Student: The target is Translation elongation factor EFTu-like domain-containing protein: MAEEQEGQQIGVVSNFFDHVSVAAVKLEGDLKVGDTVRFVGGETDFEQKIESMQIQHDKVEEAKAGDEIGVKVSDKVRKGYKVYKVE

The starting nanobody, numbered sequentially along its chain, is: EVQLVESGGGLVQPGRSLTLSCAASGFSYGILAATWYRQAPGKQRELVAFIVFEYTAYADSVKGRFTISRDNAKNSIYLQMNSLRPEDTALYYCAAQPYSSSADDDNREYWGQGTQVTVSS

The two are predicted to dock like this:
């Protein structure tokens, strides 16, 4: 079966820190370091691998729904952009 | 009530060191991002150091001399200032954003009132 699904939405961007190109993402699903995610909003649509993330004040290797994480992003994002997990 | 309180400023001789502290209260989920700014008389306010998660950024004029750090257990942000110069004289402000606990937060940044650093012979 050809998978047409865009992937499960796993989060929403809650903030963007321009000085370091870091997005804060409020998670609605599970995410691990090494996963690839897709940011979609406005005319923006790009994928990137999660190489590092932090919850609160600690680096973590995995996170789950309800967590707010920080990730470095390769393109500008805005609050409200959707985040999908890519297979 | 959310507050940021800076401390550690003072009058020091060139070449000496100071540590500025910024204590946050009312940040129930901790500090997401923090910035030290400074403003000298007659100049525009400038970013000195920024920290979010594991990432830091510095103004070129302070790289190698200043280090931003934080103690998340104490909800505090620090600025270690080494090899101070007269041009570092300024009012230093701490600004911080808490972790968002809900979608109706406006990514609000809170500011302290500042602590004076004067570097003079």
């Amino acid at each position: 079966m050809a998978e047409e699904q865009e992937g499960q939405q796993i989060g929403v961007v809650s903030n963007f820190f321009d000085h370091v190109s870091v997005a804060a993402v409020k998670l609605e699903g599970d995410l691990k370091v090494g996963d690839t995610v897709r940011f979609v909003g406005g005319e923006t649509d790009f994928e990137q691998k999660i190489e590092s993330m932090q919850i609160q004040h600690d680096k973590v290797e995995e996170a789950k729904a309800g967590d707010e994480i920080g990730v470095k992003v390769s393109d500008k994002v805005r609050k409200g952009y959707k985040v999908y997990k890519v297979e | 009530e959310v507050q940021l309180v800076e401390s550690g400023g003072g009058l020091v001789q060139p070449g000496r060191s100071l540590t500025l502290s910024c204590a946050a209260s009312g940040f129930s989920y901790g500090i997401l991002a923090a910035t030290w700014y400074r403003q000298a008389p007659g100049k525009q306010r400038e970013l000195v150091a920024f920290i979010v998660f594991e990432y830091t950024a510095y103004a070129d004029s302070v790289k190698g001399r200043f280090t931003i750090s934080r103690d998340n257990a104490k909800n505090s942000i620090y600025l270690q200032m080494n090899s101070l110069r007269p041009e570092d004289t300024a009012l230093y402000y701490c600004a911080a954003q808490p972790y968002s606990s809900s979608a109706d937060d406006d990514n609000r940044e809170y500011w302290g009132q500042g602590t004076q650093v004067t570097v003079s012979s």

Tutor: Every structure and effect on binding here is computed, presumably a reasonable guess, but never measured.

Student: Would p.Tyr29Lys with p.Glu54Tyr hurt the binder's grip on the target?

Tutor: No, predicted binding holds steady. Binder position 54 trades a salt bridge with target Lys59 for a backbone hydrogen bond to Gln54 and packing on His57. Binder Tyr55 also reaches target Gln54, while position 29 loses a faint touch on target Gln56. These changes may cancel out. The starting design remains the reference, the best so far, on which each step builds.

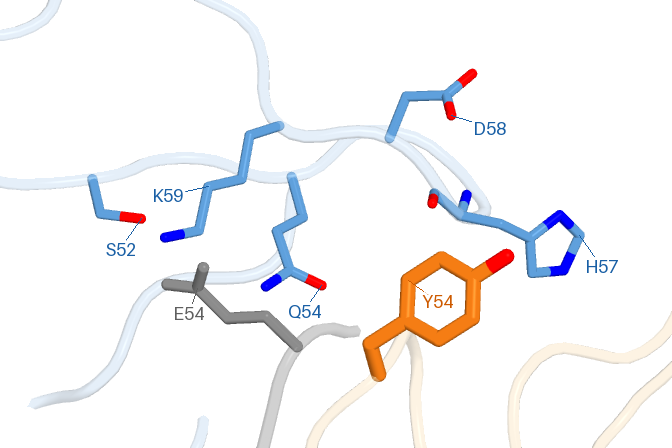
The p.Glu54Tyr replacement, old side chain gray and new orange, with target Gln54, His57 and Lys59 in blue. The close-ups each come from a single predicted structure, whose polar contacts are dashed; the text goes by what most predictions agree on, which may be fewer bonds.

Student: Is p.Val52Trp with p.Gln97Val an upgrade over the reference?

Tutor: No, it's a large predicted downgrade. Binder Val52 rests against target Phe17 and Val22, and binder Gln97 hydrogen-bonds to target Asn15. The variant cannot be placed reliably. Tryptophan may be too bulky here, and valine's side chain cannot form that hydrogen bond, so either could be responsible.

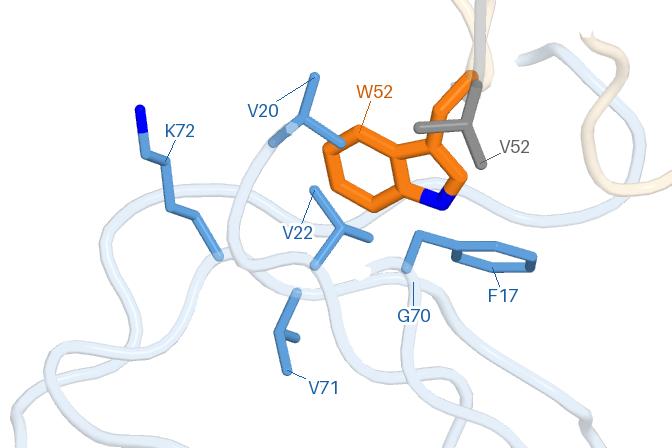
The p.Val52Trp replacement with target Phe17, Val20 and Val22.

Student: Is p.Asp105Gln with p.Asn107Gln predicted to strengthen or weaken binding?

Tutor: Neither; predicted binding stays about the same. Binder position 105 loses its backbone hydrogen bond to target Lys79, and 107 hydrogen-bonds to target Asn15 instead of the Ser14 backbone. New packing of binder Ala103 against target Lys26 may compensate. Neither replacement is kept.

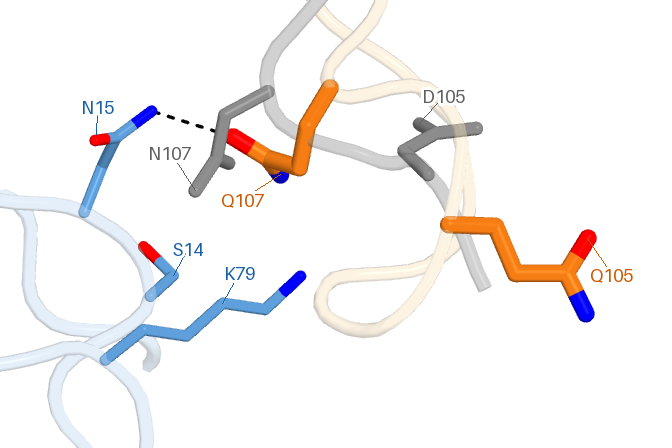
The p.Asp105Gln and p.Asn107Gln replacements with target Ser14, Asn15 and Lys79.

Student: Would p.Tyr29Phe loosen the grip?

Tutor: No, binding is expected to hold steady. Binder Tyr29, in CDR1, only grazes target Gln56, and phenylalanine makes no lasting contact, so the hydroxyl seems to contribute little.

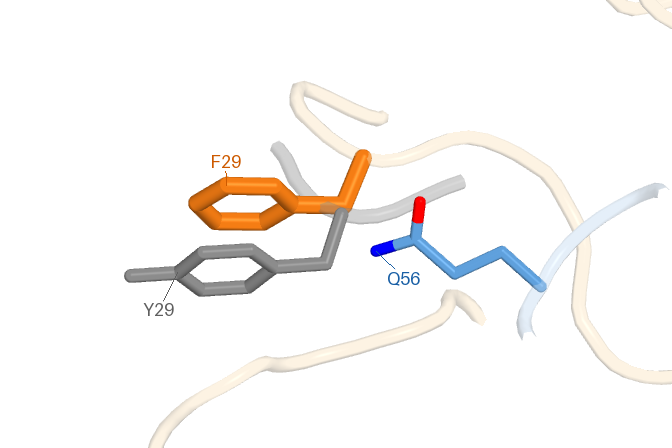
The p.Tyr29Phe replacement with target Gln56.

Student: Is p.Phe53Tyr with p.Tyr55Asp an upgrade?

Tutor: No, it's a sideways move in predicted binding. The binder's ring at 53 stays on target Val22, Gln54 and Gly70, exchanging Ile69 for Gln56. Binder Asp55 still meets target Val20 and Val22, and its negative charge turns packing against Lys72 into a salt bridge. Binder Val52 loses target Val22. The pair seems tolerated, but the reference stays.

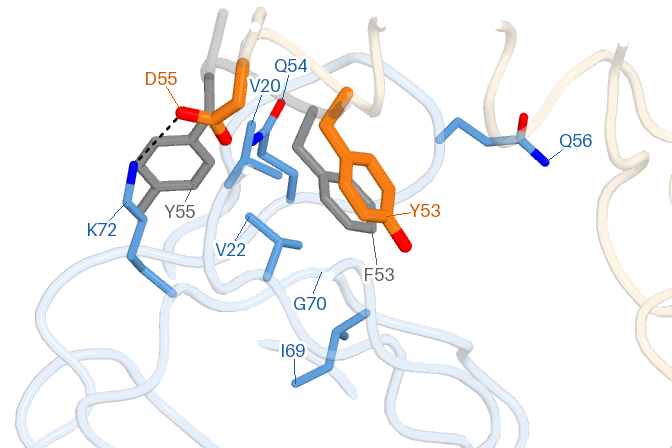
The p.Phe53Tyr and p.Tyr55Asp replacements with target Val20, Val22, Gln54 and Lys72.

Student: Is p.Tyr29Arg predicted to strengthen or weaken binding?

Tutor: Neither; the prediction hardly moves. Like tyrosine, arginine only brushes target Gln56. Binder Phe53 gains packing on that residue, and binder Glu54 a hydrogen bond to target Gln54, without evident benefit.

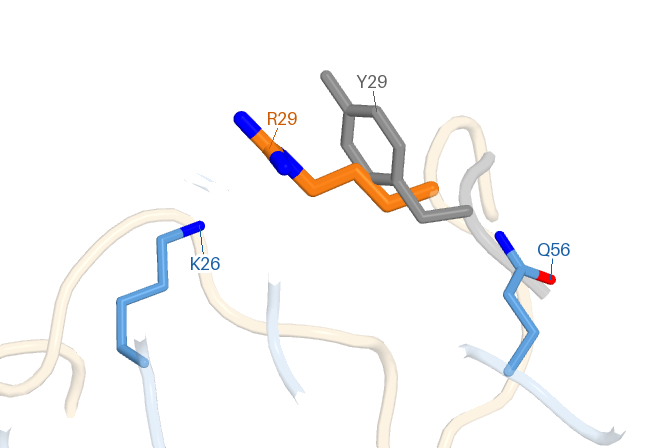
The p.Tyr29Arg replacement with target Lys26 and Gln56.

Student: Would p.Ser100Tyr with p.Ala103Trp hurt the grip?

Tutor: No, modelled binding holds steady. Before and after, these CDR3 positions only skim the target, 100 at Glu68 and 103 at Lys79. Large rings presumably add little unless they have a surface to settle against.

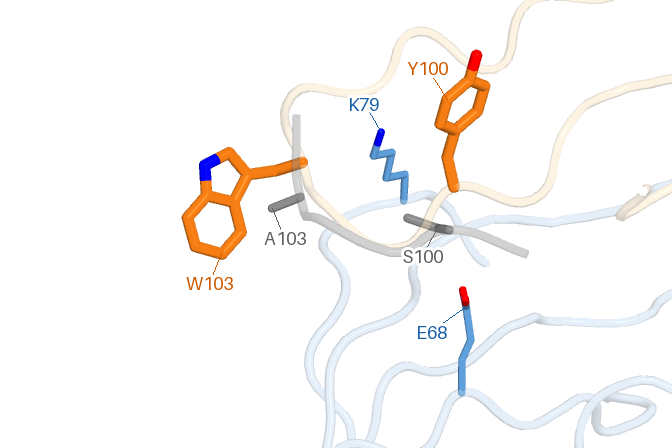
The p.Ser100Tyr and p.Ala103Trp replacements with target Glu68 and Lys79.

Student: Does p.Glu54Thr with p.Thr56Pro improve on the reference?

Tutor: No, it's predicted to be a sideways move. Binder position 54 gives up its salt bridge to target Lys59, while threonine packs against and hydrogen-bonds with target Gln54, apparently an even exchange. Binder position 56 remains at the fringe of target Val20. The reference is still the starting design.

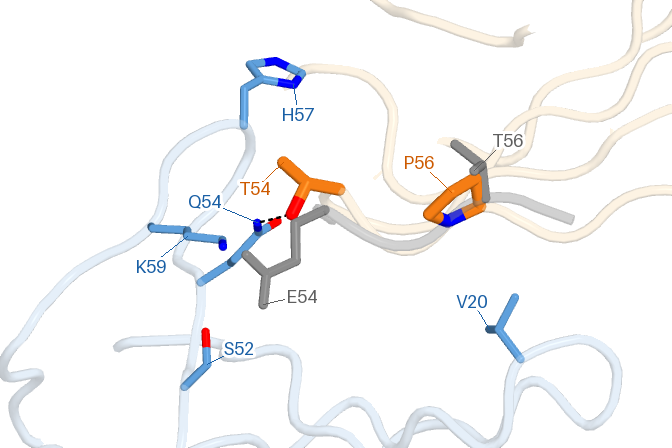
The p.Glu54Thr and p.Thr56Pro replacements with target Val20, Gln54 and Lys59.

Student: Is p.Phe53His with p.Tyr55Met expected to strengthen or weaken binding?

Tutor: It's predicted to weaken it greatly. Binder Phe53 covers target Val22, Gln54, Ile69 and Gly70, while binder Tyr55 lies against target Val20, Val22 and Lys72. No trustworthy pose emerges for the variant. Smaller, more polar histidine may suit this largely nonpolar patch poorly, though methionine could share the blame.

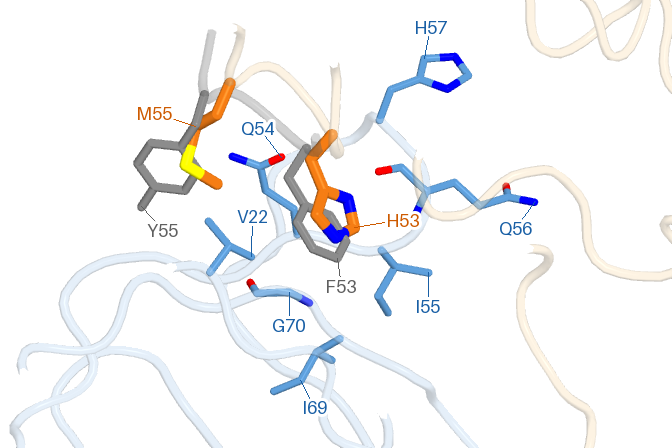
The p.Phe53His and p.Tyr55Met replacements with target Val22, Gln54, Ile69 and Gly70.

Student: Would p.Leu32Arg with p.Val52Ala hurt the binder's grip?

Tutor: No, it's predicted to improve it. Binder Arg32 keeps leucine's packing on target Phe17 and adds a hydrogen bond to Ser14 and a salt bridge with Glu68. Arginine can do this because it has a hydrocarbon stem and a charged tip. Binder Ala52 keeps target Phe17 but loses Val22, while binder Phe53 spreads onto target Phe17, Ala24 and Gln56, perhaps using the freed room. The credit cannot be divided, and both replacements enter the reference.

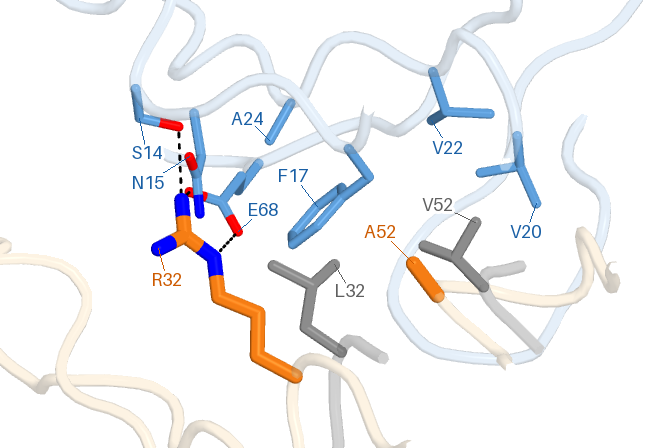
The p.Leu32Arg and p.Val52Ala replacements with target Ser14, Phe17, Val22 and Glu68.

Student: Is p.Ser100Arg an upgrade over this new reference?

Tutor: No, predicted binding is about level, so serine stays. Neither side chain holds a stable contact with the target. Binder Asp105 gains packing and a salt bridge with target Lys79, to no clear advantage.

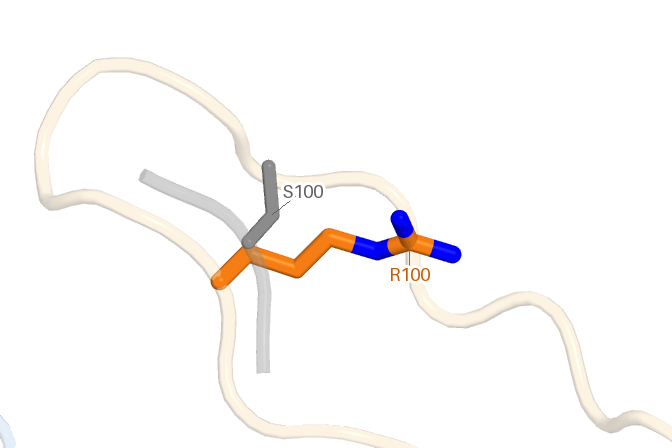
The p.Ser100Arg replacement, with no target residue near enough to draw.

Student: Is p.Arg32Lys with p.Phe53Ser predicted to strengthen or weaken binding?

Tutor: It's predicted to weaken it. Binder Lys32 retains target Phe17 but, despite its positive charge, loses Ser14 and Glu68. Binder Ser53 gives up all the ring's packing and makes a backbone hydrogen bond to target His57. The binder shifts, gaining contacts with target His19 and His57, while its Glu54 and Tyr55 lose some of theirs. Lysine's shorter reach and the missing ring could both matter. Neither replacement is kept.

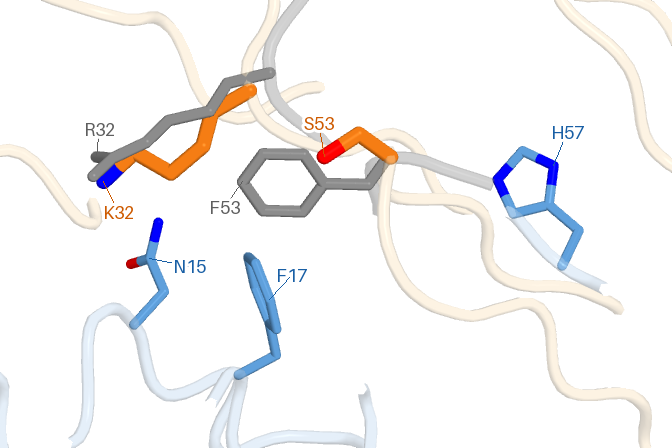
The p.Arg32Lys and p.Phe53Ser replacements with target Asn15, Phe17 and His57, the old binder overlaid on the new pose.

Student: Would p.Tyr99Phe loosen the grip?

Tutor: No, it's predicted to tighten it, and Phe99 joins the reference. Either ring lies against target Gln56. Binder Tyr29 gains a backbone hydrogen bond to that residue, and binder Gln97 gains packing on target Phe17. Removing the hydroxyl may let the loops settle better, though the ring's own contacts don't explain the gain.

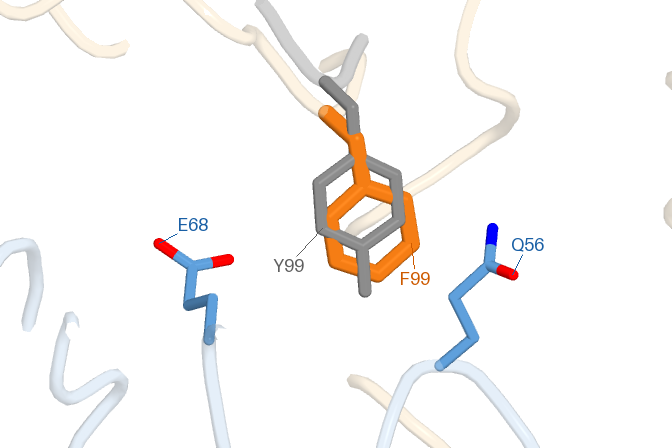
The p.Tyr99Phe replacement with target Gln56 and Glu68.

Student: Is p.Phe53Tyr with p.Ser100Arg an upgrade?

Tutor: Yes, it's a predicted upgrade, and both are carried forward. Binder Tyr53 keeps target Val22, Gln54 and Gly70, picks up Phe17, and leaves Ala24, Gln56 and Ile69. Binder position 100 goes from grazing target Lys26 to no lasting contact. Nearby, binder Asp104 gains a backbone hydrogen bond to target Lys26, and binder Asp105 a salt bridge with target Lys79. Binder Tyr29 and Arg32 lose their hydrogen bonds. Each replacement appears in an earlier neutral step, so the benefit may depend on their pairing or on the changed reference.

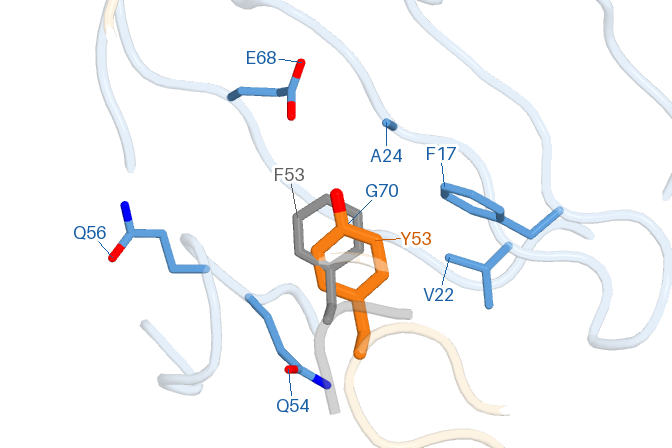
The p.Phe53Tyr replacement with target Phe17, Val22, Gln54 and Gly70.

Student: Is p.Ile31Thr with p.Tyr53Arg expected to strengthen or weaken binding?

Tutor: It's predicted to weaken it sharply, leaving no dependable pose. Binder Ile31 hardly reaches target His57, whereas binder Tyr53 sits against target Phe17 and Val22. Putting a charge on that nonpolar surface is the likelier problem, although this step doesn't isolate it.

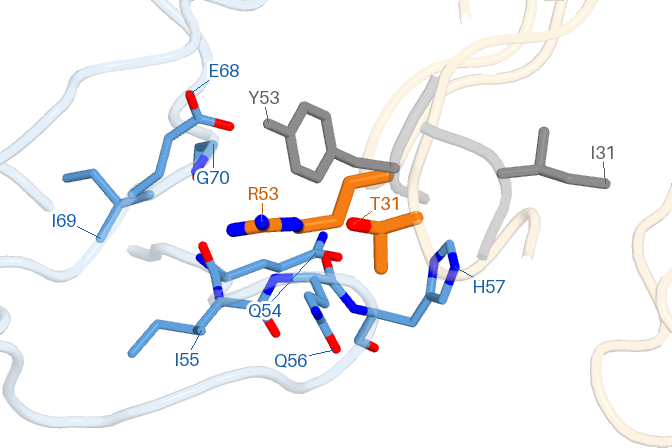
The p.Ile31Thr and p.Tyr53Arg replacements, overlaid on the reference pose, with target Gln54, His57 and Gly70.

Student: Would p.Ile31Ser with p.Tyr53His hurt the grip?

Tutor: Yes, predicted binding is far weaker. The same contacts are at stake, and the variant's placement is too uncertain to describe new ones. Both variants with histidine at binder position 53 fare badly, suggesting that aromatic character alone is insufficient, though each carries another replacement.

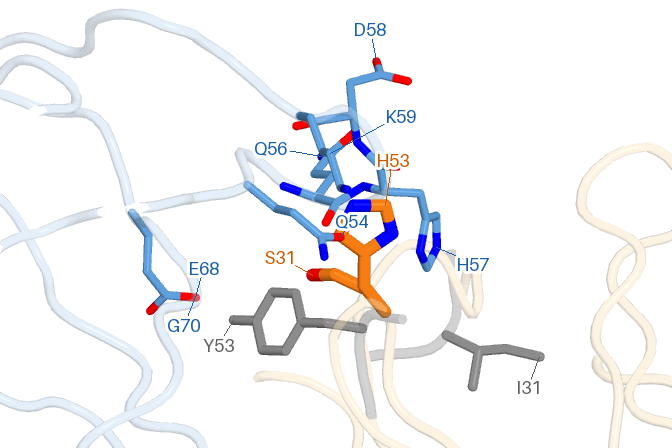
The p.Ile31Ser and p.Tyr53His replacements, overlaid on the reference pose, with target Gln54, Gln56 and His57.

Student: Is p.Phe99Gln an upgrade over the reference?

Tutor: No, it's a steep predicted downgrade. In the reference, binder Phe99 leans on target Gln56 and His57; with glutamine, no convincing complex emerges. This replacement comes alone, so the loss belongs to it. A flat, nonpolar ring probably offers packing that a flexible amide cannot, even against polar neighbours.

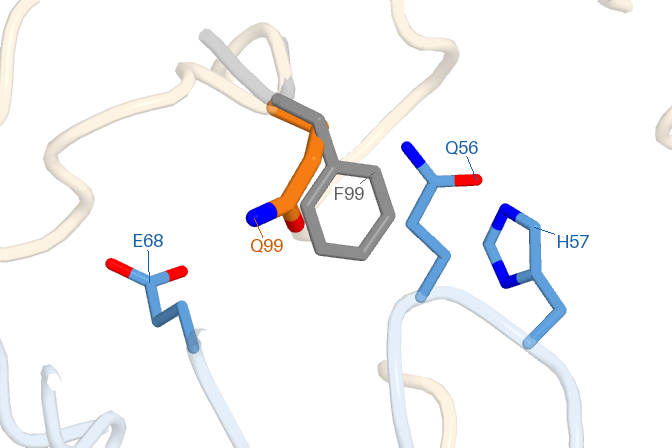
The p.Phe99Gln replacement, overlaid on the reference pose, with target Gln56, His57 and Glu68.

Student: Is p.Asp105Glu with p.Asn107Gln predicted to strengthen or weaken binding?

Tutor: It's predicted to weaken it greatly, so the reference stands. Binder Glu105 keeps aspartate's charge but loses both the salt bridge and the backbone hydrogen bond to target Lys79. Binder Gln107 hydrogen-bonds to target Asn15 instead of the Ser14 backbone, and binder Asp104 lets go of target Lys26. Each side chain grows by just one carbon. Since Gln107 is tolerated alongside Gln105 in the starting design, length may matter more now that this loop is more closely engaged.

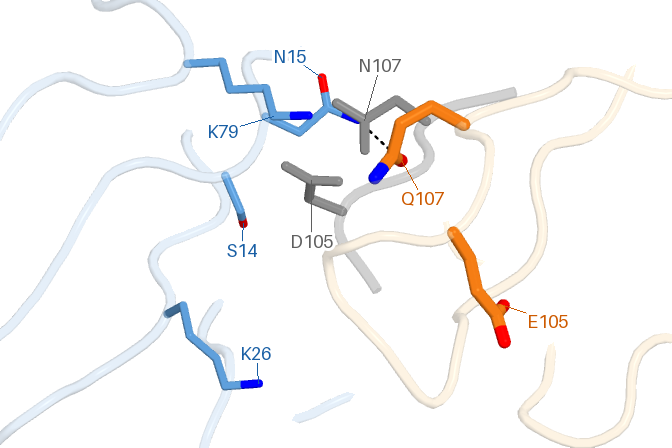
The p.Asp105Glu and p.Asn107Gln replacements with target Ser14, Asn15, Lys26 and Lys79.

Student: Which design comes out best overall?

Tutor: The one carrying p.Leu32Arg, p.Val52Ala, p.Phe53Tyr, p.Tyr99Phe and p.Ser100Arg. It is predicted to bind far better than the start, with moderate confidence in its modelled interface. Its sequence is: EVQLVESGGGLVQPGRSLTLSCAASGFSYGIRAATWYRQAPGKQRELVAFIAYEYTAYADSVKGRFTISRDNAKNSIYLQMNSLRPEDTALYYCAAQPFRSSADDDNREYWGQGTQVTVSS

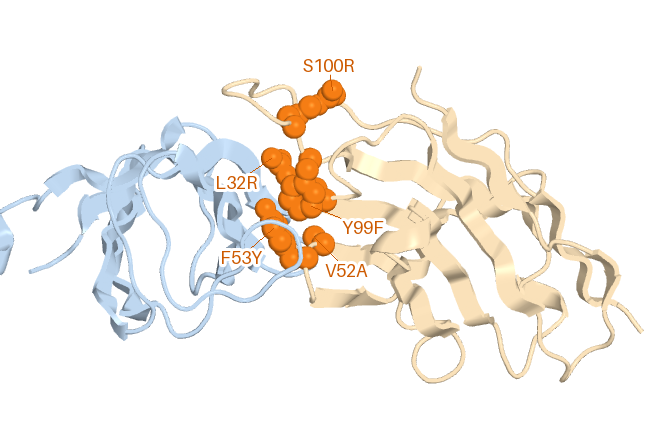
The whole final complex, target pale blue and binder pale orange, with side chains that differ from the start as orange spheres.

Student: What does this target want from a binder?

Tutor: The predictions favor covering target Phe17, His19, Val20 and Val22 with largely nonpolar side chains: binder rings at 50, 53 and 55, supported by Ala33, Leu47 and a small residue at 52. They favor tyrosine or phenylalanine at binder position 53, and phenylalanine at 99 against target Gln56 and His57.

Around that core, they favor matched polar partners. Binder Arg32 pairs with target Glu68, binder Asp105 with target Lys79, and binder Gln97 and Asn107 with target Asn15 and Ser14. The binder's framework Arg70 and Asn72 hydrogen-bond to target His57. Binder positions 29, 54, 56 and 103 appear permissive, and 55 can accept aspartate facing target Lys72.

The clearest replacement to avoid is glutamine at binder position 99. On the evidence of paired replacements, the predictions also disfavor histidine, serine or arginine at 53, great bulk at 52, and lengthening both 105 and 107 once their loop holds target Lys26 and Lys79.